Interviewer: The target is a macro domain-containing protein from Lachnospiraceae.

Target sequence: MCRPKAFKELFEAYYNSLVILKDNGLHSISFPLISSGIFGGSLADAPGESAKQCKRAYESFTKDYPDYDVNVLLCAFTSREMASAQAQI

Starting nanobody, numbered sequentially along the chain: EVQLVESGGGLVQPGGSLRLSCAASGSVSSDDTMAWYRQAPGKGRELVAGILSGAVQLYADSVKGRFTISRDNAKNTLYLQMNSLRPEDTAVYYCAFFRGLPRTMTRPDYWGQGTLVTVSS

Predicted starting complex, target first:
């Protein structure tokens, strides 16, 4: 079971990464779908939950900065991870 | 304290490939941020690619799809795989290190000395 606080932290990590991208004048970003490092270790959630929070962050970012184009790539390690992520977007 | 040593630069023909390395030593954590910058003759230093907190990859539009940034945390080494090289990629390439996750990447905590890449027929 995923914790509600973990979902908020994941959303914020994705959103803040998009802001960093914008503040440095860049447009292309690649996120790992099974997160460790920037998101602080592995979560109890499936890759689908990471993709859901990434989608939410992208939508919020485009609402906040409608004139700033970004290219977002989610990287999955297995076919199941890719299918789970695609179902969320 | 962190020391950065770049290597792998050289002369290559257009369409060729090079792999740059940046060995980091000292107080380095896998959560620290690293990046590649370049400076072409007569131009300012520009961000080429970065890895935020060892995971999230950023790329400039001019190199997207041709360059790949990666990091080997066991060796504390940052890489830049440069494919389909063009004359406009000619520059001195610099490794940059940021403690943690910087909001802006304009002032790295440490710079390397640079490695020259020349793309010419």
């Amino acid at each position: 079971m995923c914790r509600p606080k973990a979902f908020k932290e994941l959303f914020e990590a994705y959103y803040n990464s998009l802001v960093i991208l914008k503040d440095n004048g860049l447009h292309s970003i690649s996120f790992p779908l099974i997160s460790s490092g920037i998101f602080g270790g592995s979560l109890a959630d499936a890759p689908g939950e990471s993709a859901k929070q990434c989608k939410r962050a992208y939508e919020s970012f485009t609402k906040d900065y409608p004139d700033y184009d970004v290219n977002v790539l989610l990287c999955a390690f297995t076919s199941r991870e890719m299918a789970s992520a695609q179902a969320q977007i | 304290e962190v020391q950065l040593v770049e290597s792998g630069g050289g002369l290559v023909q257009p369409g060729g490939s090079l792999r740059l390395s940046c060995a980091a030593s000292g107080s380095v954590s896998s959560d620290d941020t690293m990046a590649w910058y370049r400076q072409a003759p007569g131009k300012g230093r520009e961000l080429v690619a970065g890895i935020l907190s060892g995971a999230v990859q950023l790329y400039a539009d001019s190199v997207k799809g041709r360059f790949t940034i990666s990091r080997d945390n066991a060796k504390n080494t940052l890489y830049l795989q440069m494919n389909s090289l063009r004359p406009e990629d000619t520059a001195v390439y610099y490794c940059a290190f940021f403690r943690g996750l910087p909001r802006t990447m304009t002032r790295p905590d440490y710079w390397g000395q640079g490695t020259l890449v020349t793309v010419s027929s």

All structures and binding effects here are predictions from computer-modelled interfaces, not measurements.

What does the first step, R103I in the binder's CDR3, do?

Designer: It ranks worse, so the starting design remains the incumbent. R103 forms a salt bridge with the target's D23. Isoleucine has no charge to offer that carboxylate, which probably explains the loss, though the variant's placement is too uncertain to read new contacts from.

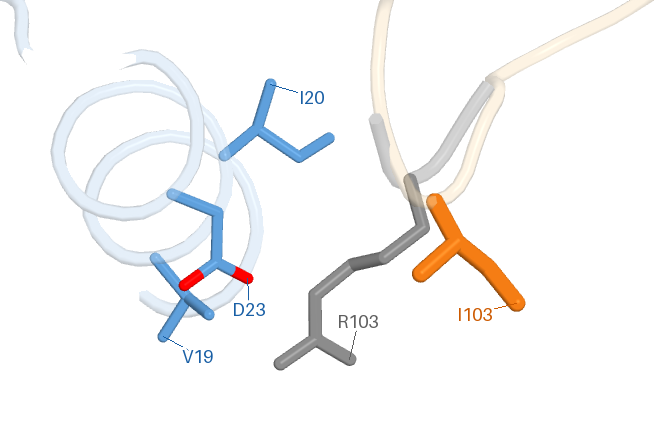
R103I beside target V19, I20 and D23, with the old side chain gray, the new one orange and target residues blue. Dashes in these pictures mark polar contacts in a single prediction; a bond that most other predictions lack is treated as absent in the text.

Interviewer: What about T104R, next door?

Designer: That comes out ahead in the prediction and becomes the incumbent. T104 only grazes the target's N24, and arginine lightly reaches both D23 and N24. The binder's R103 also gains a backbone hydrogen bond to N24. The benefit may come from a better-seated loop and extra positive charge near D23.

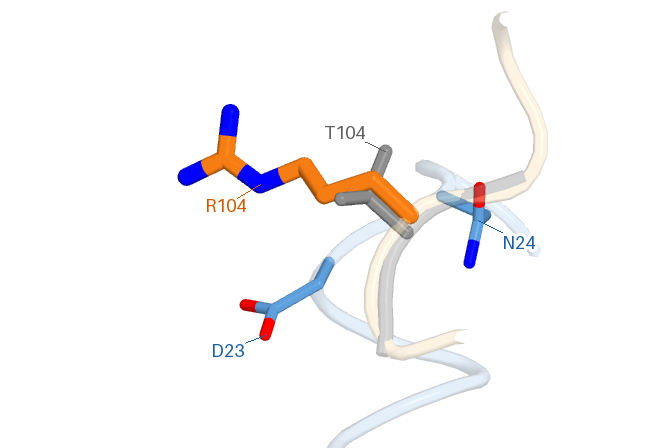
T104R with target D23 and N24.

Interviewer: How do V56T, Q57E and Y59F in CDR2 fare together with R103W?

Designer: Predicted affinity is far lower, and the model finds no dependable pose. In the incumbent, V56 rests against the target's hydrophobic I29, F31 and F39, while Q57 and Y59 pair backbone to backbone with its strand residues S30 and S28. Threonine makes that hydrophobic contact more polar, and tryptophan removes the charge facing D23. Either could hurt, but the edits cannot be separated.

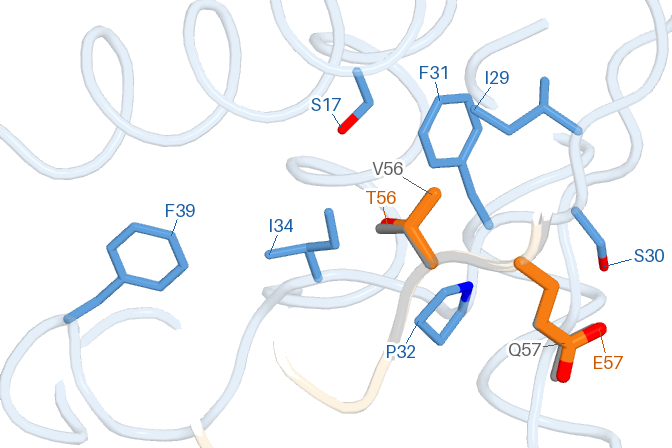
V56T and Q57E, with target residues including I29, S30, F31 and F39.

Interviewer: And L58Y alone?

Designer: It ranks far worse. L58, in CDR2, nestles among the target's L21, L26 and I29. The variant has no reliable placement, but I infer that a site suited to leucine struggles to accommodate a larger, rigid ring with a hydroxyl.

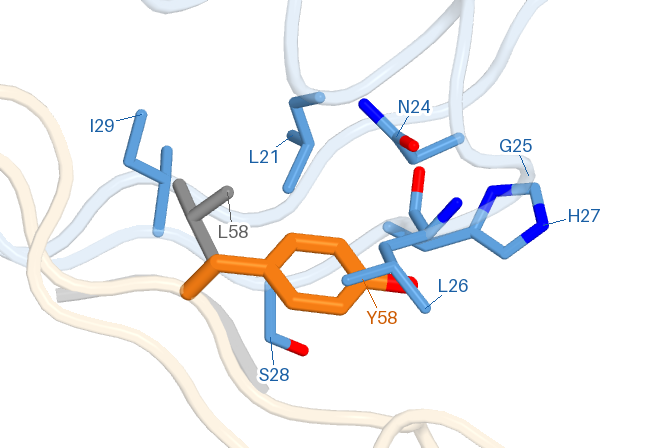
L58Y laid onto the earlier design's pose, with target residues including L21, L26 and I29.

Interviewer: The next step combines Q57K, L101T, R103A and T106P.

Designer: It falls far behind in the prediction, with no trustworthy pose. Q57 lies against the target's S30, L101 covers its I20, and R103 engages D23 and N24. T106 has no lasting contact, though proline could reshape CDR3. Losing both hydrophobic cover and the salt bridge is a plausible cause, but no single edit can be blamed.

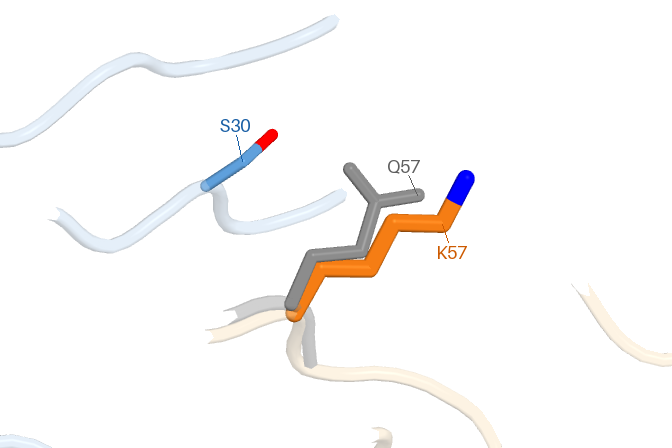
Q57K with target S30.

Interviewer: What happens with A55I, Y59F, L101H and R104E?

Designer: The set ranks far worse, and its binding geometry is unresolved. A55 sits against the target's P32 and I38, where isoleucine may be too bulky. Histidine puts a polar ring where leucine meets I20, and glutamate brings negative charge near D23. Y59F keeps the backbone groups that bond with S28, although that does not prove it harmless.

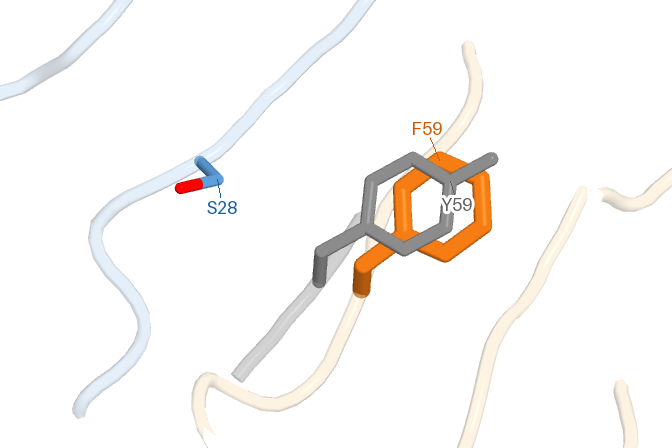
Y59F with target S28.

Interviewer: How about L58N, Y59V, L101V and R104S?

Designer: Predicted affinity drops a long way, and no convincing pose emerges. Asparagine puts an amide where L58 meets the target's L21, L26 and I29, making it a natural suspect. But the same step shrinks the side chains beside the target's S28, I20 and D23, so the cause stays open.

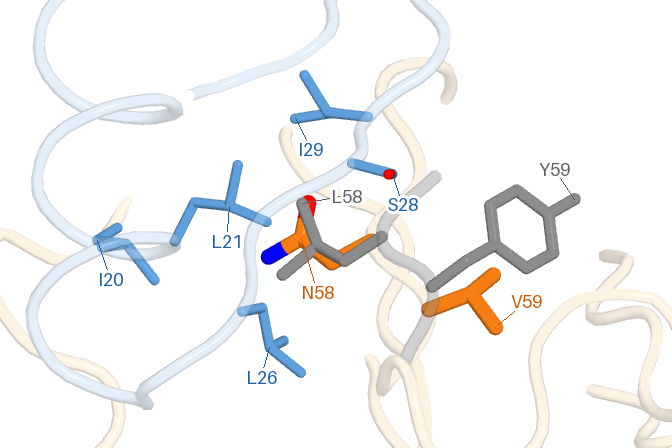
L58N and Y59V with target I20, L21, L26, S28 and I29.

Interviewer: What does M105Q do in CDR3?

Designer: It comes out far behind in the prediction. M105 lies against the target's N24 and makes a backbone hydrogen bond to it. Glutamine has a similar length but a polar tip, so methionine's nonpolar character may matter. Without a credible pose, that remains an inference.

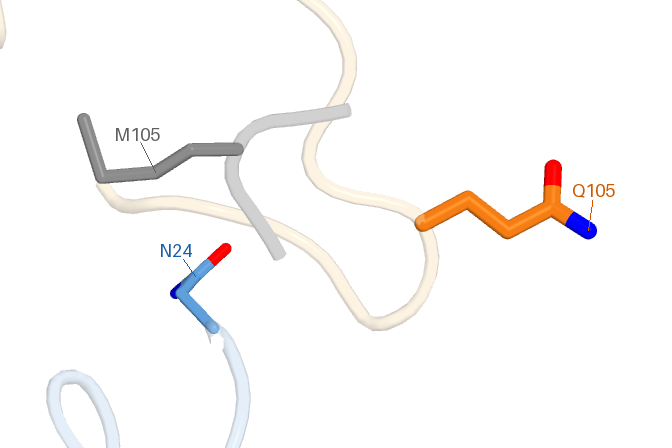
M105Q laid onto the earlier design's pose, beside target N24.

Interviewer: And M105Y, at the same position?

Designer: That also ranks far worse, again without a settled placement. Tyrosine offers nonpolar surface, but it is broad, stiff and tipped with a hydroxyl. Together, the two results suggest that the space beside the target's N24 suits a flexible aliphatic side chain.

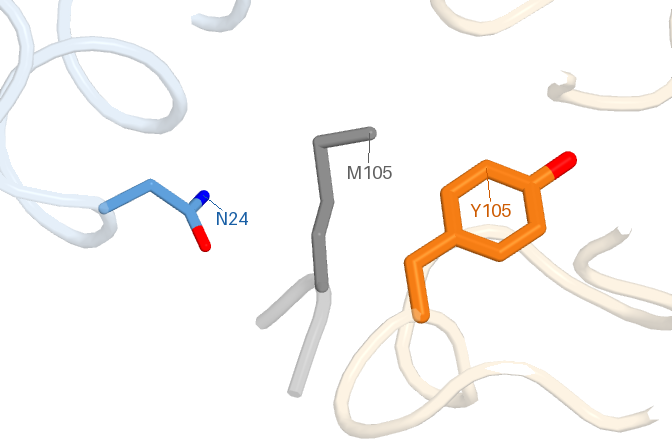
M105Y laid onto the earlier design's pose, beside target N24.

Interviewer: Next come L52A, Y59S, P102I and R103Y.

Designer: Their predicted affinity is much lower, and the model cannot place the binder with confidence. L52 in CDR2 contacts the target's S17 and I20, and P102 brushes I20. Alanine shortens the reach to that helix, isoleucine removes proline's restraint on the loop, and tyrosine cannot form the D23 salt bridge. Y59S also strips a ring from beside the target's S28. Their individual costs are unknown.

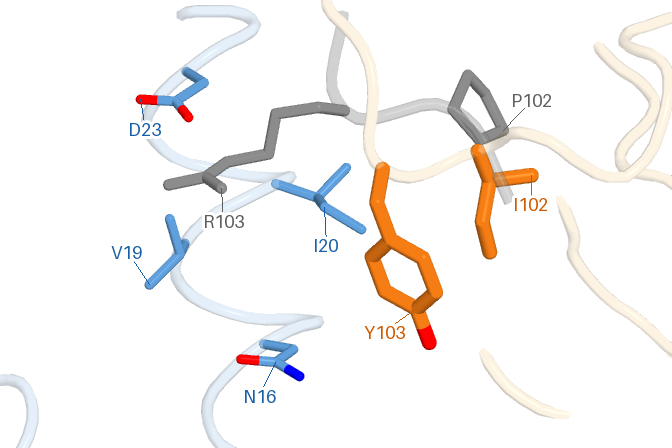
R103Y and P102I laid onto the earlier design's pose, with target N16, V19, I20 and D23.

Interviewer: What about Q57F by itself?

Designer: It ranks far worse and yields no dependable pose. Q57 pairs with the target's S30 through the backbone, which phenylalanine could do in principle, so the contacts do not fully explain this. Glutamine also lies against S30, and a bulky ring may fit poorly there.

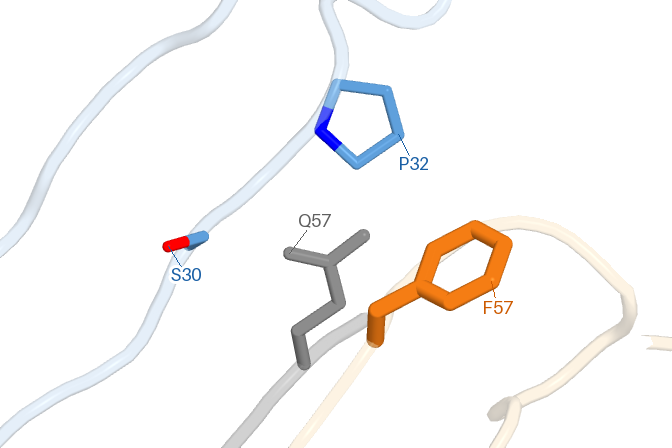
Q57F with target S30 and P32.

Interviewer: How does the step with G54D, V56I, R104T and M105L turn out?

Designer: It comes out behind in the prediction, so the T104R design is still the incumbent. Neither glycine nor aspartate at 54 holds a steady contact. I56 keeps the target's I29 and F31 but trades F39 for S17. L105 preserves both the packing and the backbone bond to N24, consistent with an aliphatic preference. Restoring threonine at 104 gives up the light contact with D23 and reverses the earlier favorable edit, which may account for some of the decline.

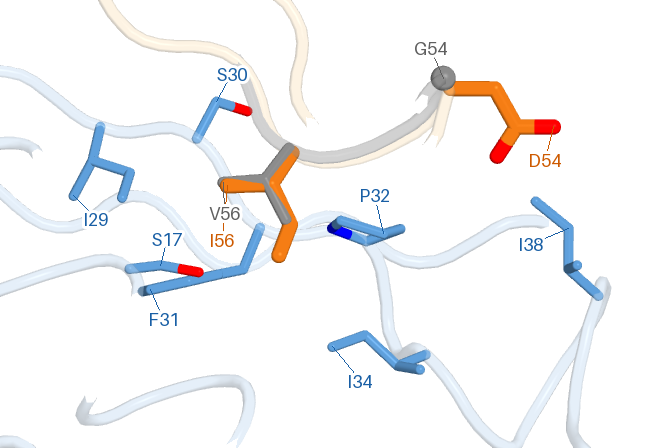
V56I and G54D, with target residues including S17, I29, F31 and I38.

Interviewer: And A55G in CDR2?

Designer: Predicted affinity is higher, and this becomes the incumbent. Alanine presses against the target's P32 and I38, whereas glycine only skims S30 and P32. Reduced contact does not itself explain a gain. Removing the methyl group may relieve crowding, or glycine may let the loop turn more comfortably.

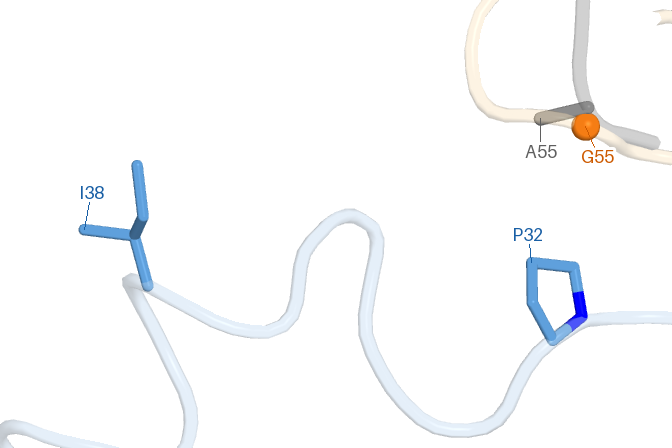
A55G with target P32 and I38.

Interviewer: What does R104Y do to that design?

Designer: It ranks about the same, so arginine stays. In this incumbent, R104 lies against the target's D23, and tyrosine does likewise. That refines the earlier reading: positive charge seems dispensable at 104, and a side chain long enough to reach D23 may be what counts.

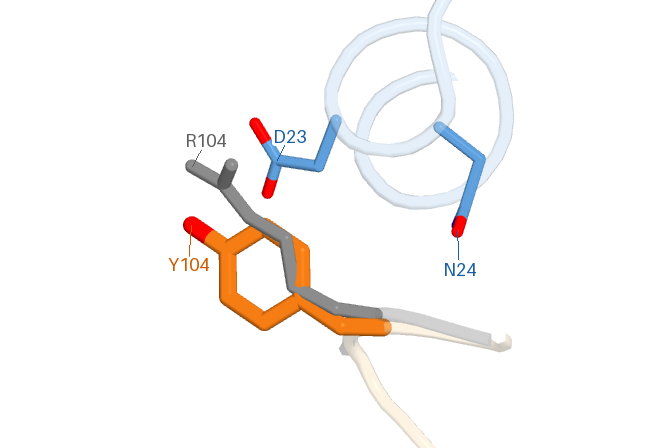
R104Y with target D23 and N24.

Interviewer: What about D31I in CDR1, with L52I, S53K and G54Y in CDR2?

Designer: The combination ranks better, and all four edits are carried forward. G54 merely grazes the target's P32, while Y54 spreads across A13, I34, I38 and F39, a hydrophobic patch well suited to an aromatic ring. I52 keeps the contact with I20 and adds S17. Positions 31 and 53 have no steady contact before or after, and the binder's L101 loses its contact with I20. Tyrosine is the likeliest contributor, but no variant isolates it.

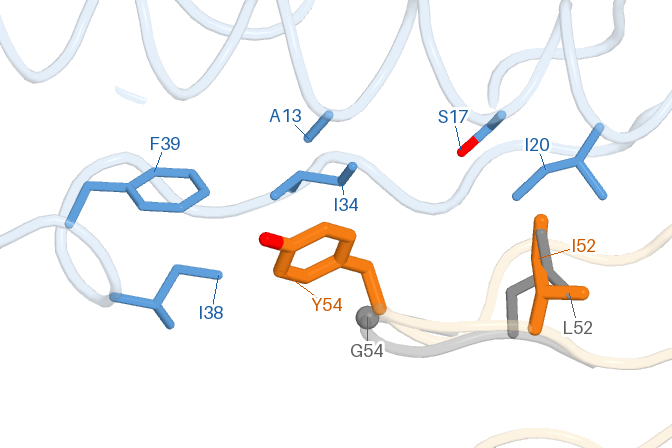
G54Y and L52I with target A13, S17, I20, I34, I38 and F39.

Interviewer: And R103N?

Designer: It lands far behind in the prediction, so R103 stays. Arginine's salt bridge to the target's D23 and backbone bond to N24 both disappear, and asparagine makes no lasting contact. The binder's M105 loses its own backbone bond to N24 too. This suggests that the long, charged side chain helps hold this stretch of CDR3 in place.

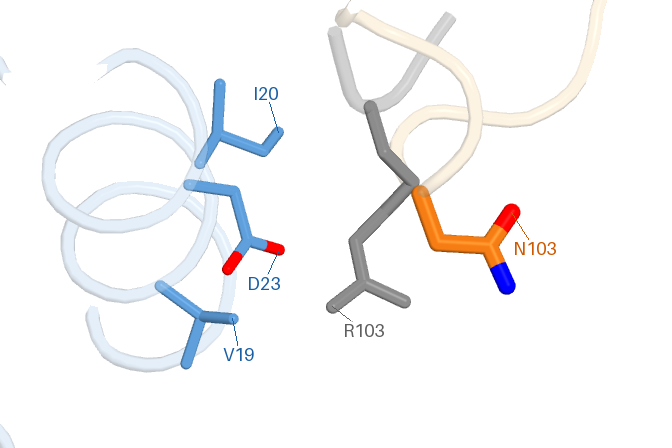
R103N with target V19, I20 and D23.

Interviewer: Which design is best overall?

Designer: The one carrying D31I, L52I, S53K, G54Y, A55G and T104R. It ranks far better than the start, and its interface is predicted with confidence.

Its sequence is: EVQLVESGGGLVQPGGSLRLSCAASGSVSSIDTMAWYRQAPGKGRELVAGIIKYGVQLYADSVKGRFTISRDNAKNTLYLQMNSLRPEDTAVYYCAFFRGLPRRMTRPDYWGQGTLVTVSS

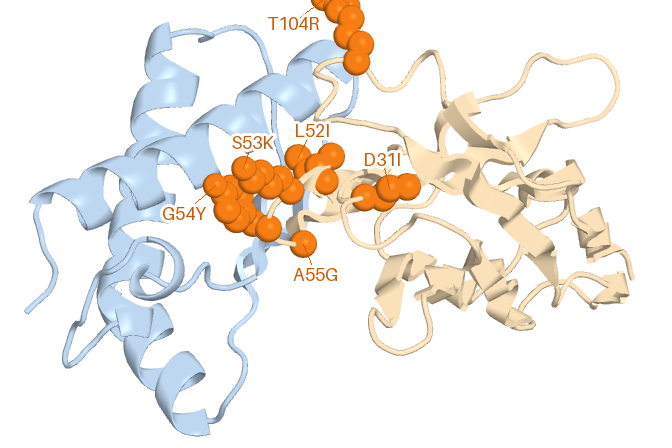
The final complex, with the target pale blue, the binder pale orange and side chains that differ from the start as orange spheres.

Interviewer: So what does this target want from a binder?

Designer: The predictions favor a CDR2 that pairs with the target's strand and covers the hydrophobic surface beside it. Binder Q57 and Y59 bond to the backbone of S30 and S28. L58 fits against L21 and I29, V56 against S17, I29, F31 and P32, and I52 against S17 and I20. Glycine is favored at 55, and the best design has an aromatic at 54 covering A13, I34, I38 and F39. Framework residues L47, D61 and K64 add contacts with the target's L26, H27 and S28, though none is varied here.

In CDR3, the predictions favor arginine at 103 for the salt bridge to the target's D23, a long side chain such as arginine or tyrosine at 104, and methionine at 105 against N24. They argue against phenylalanine at 57, tyrosine at 58, glutamine or tyrosine at 105 and, most consistently, giving up the positive charge at 103.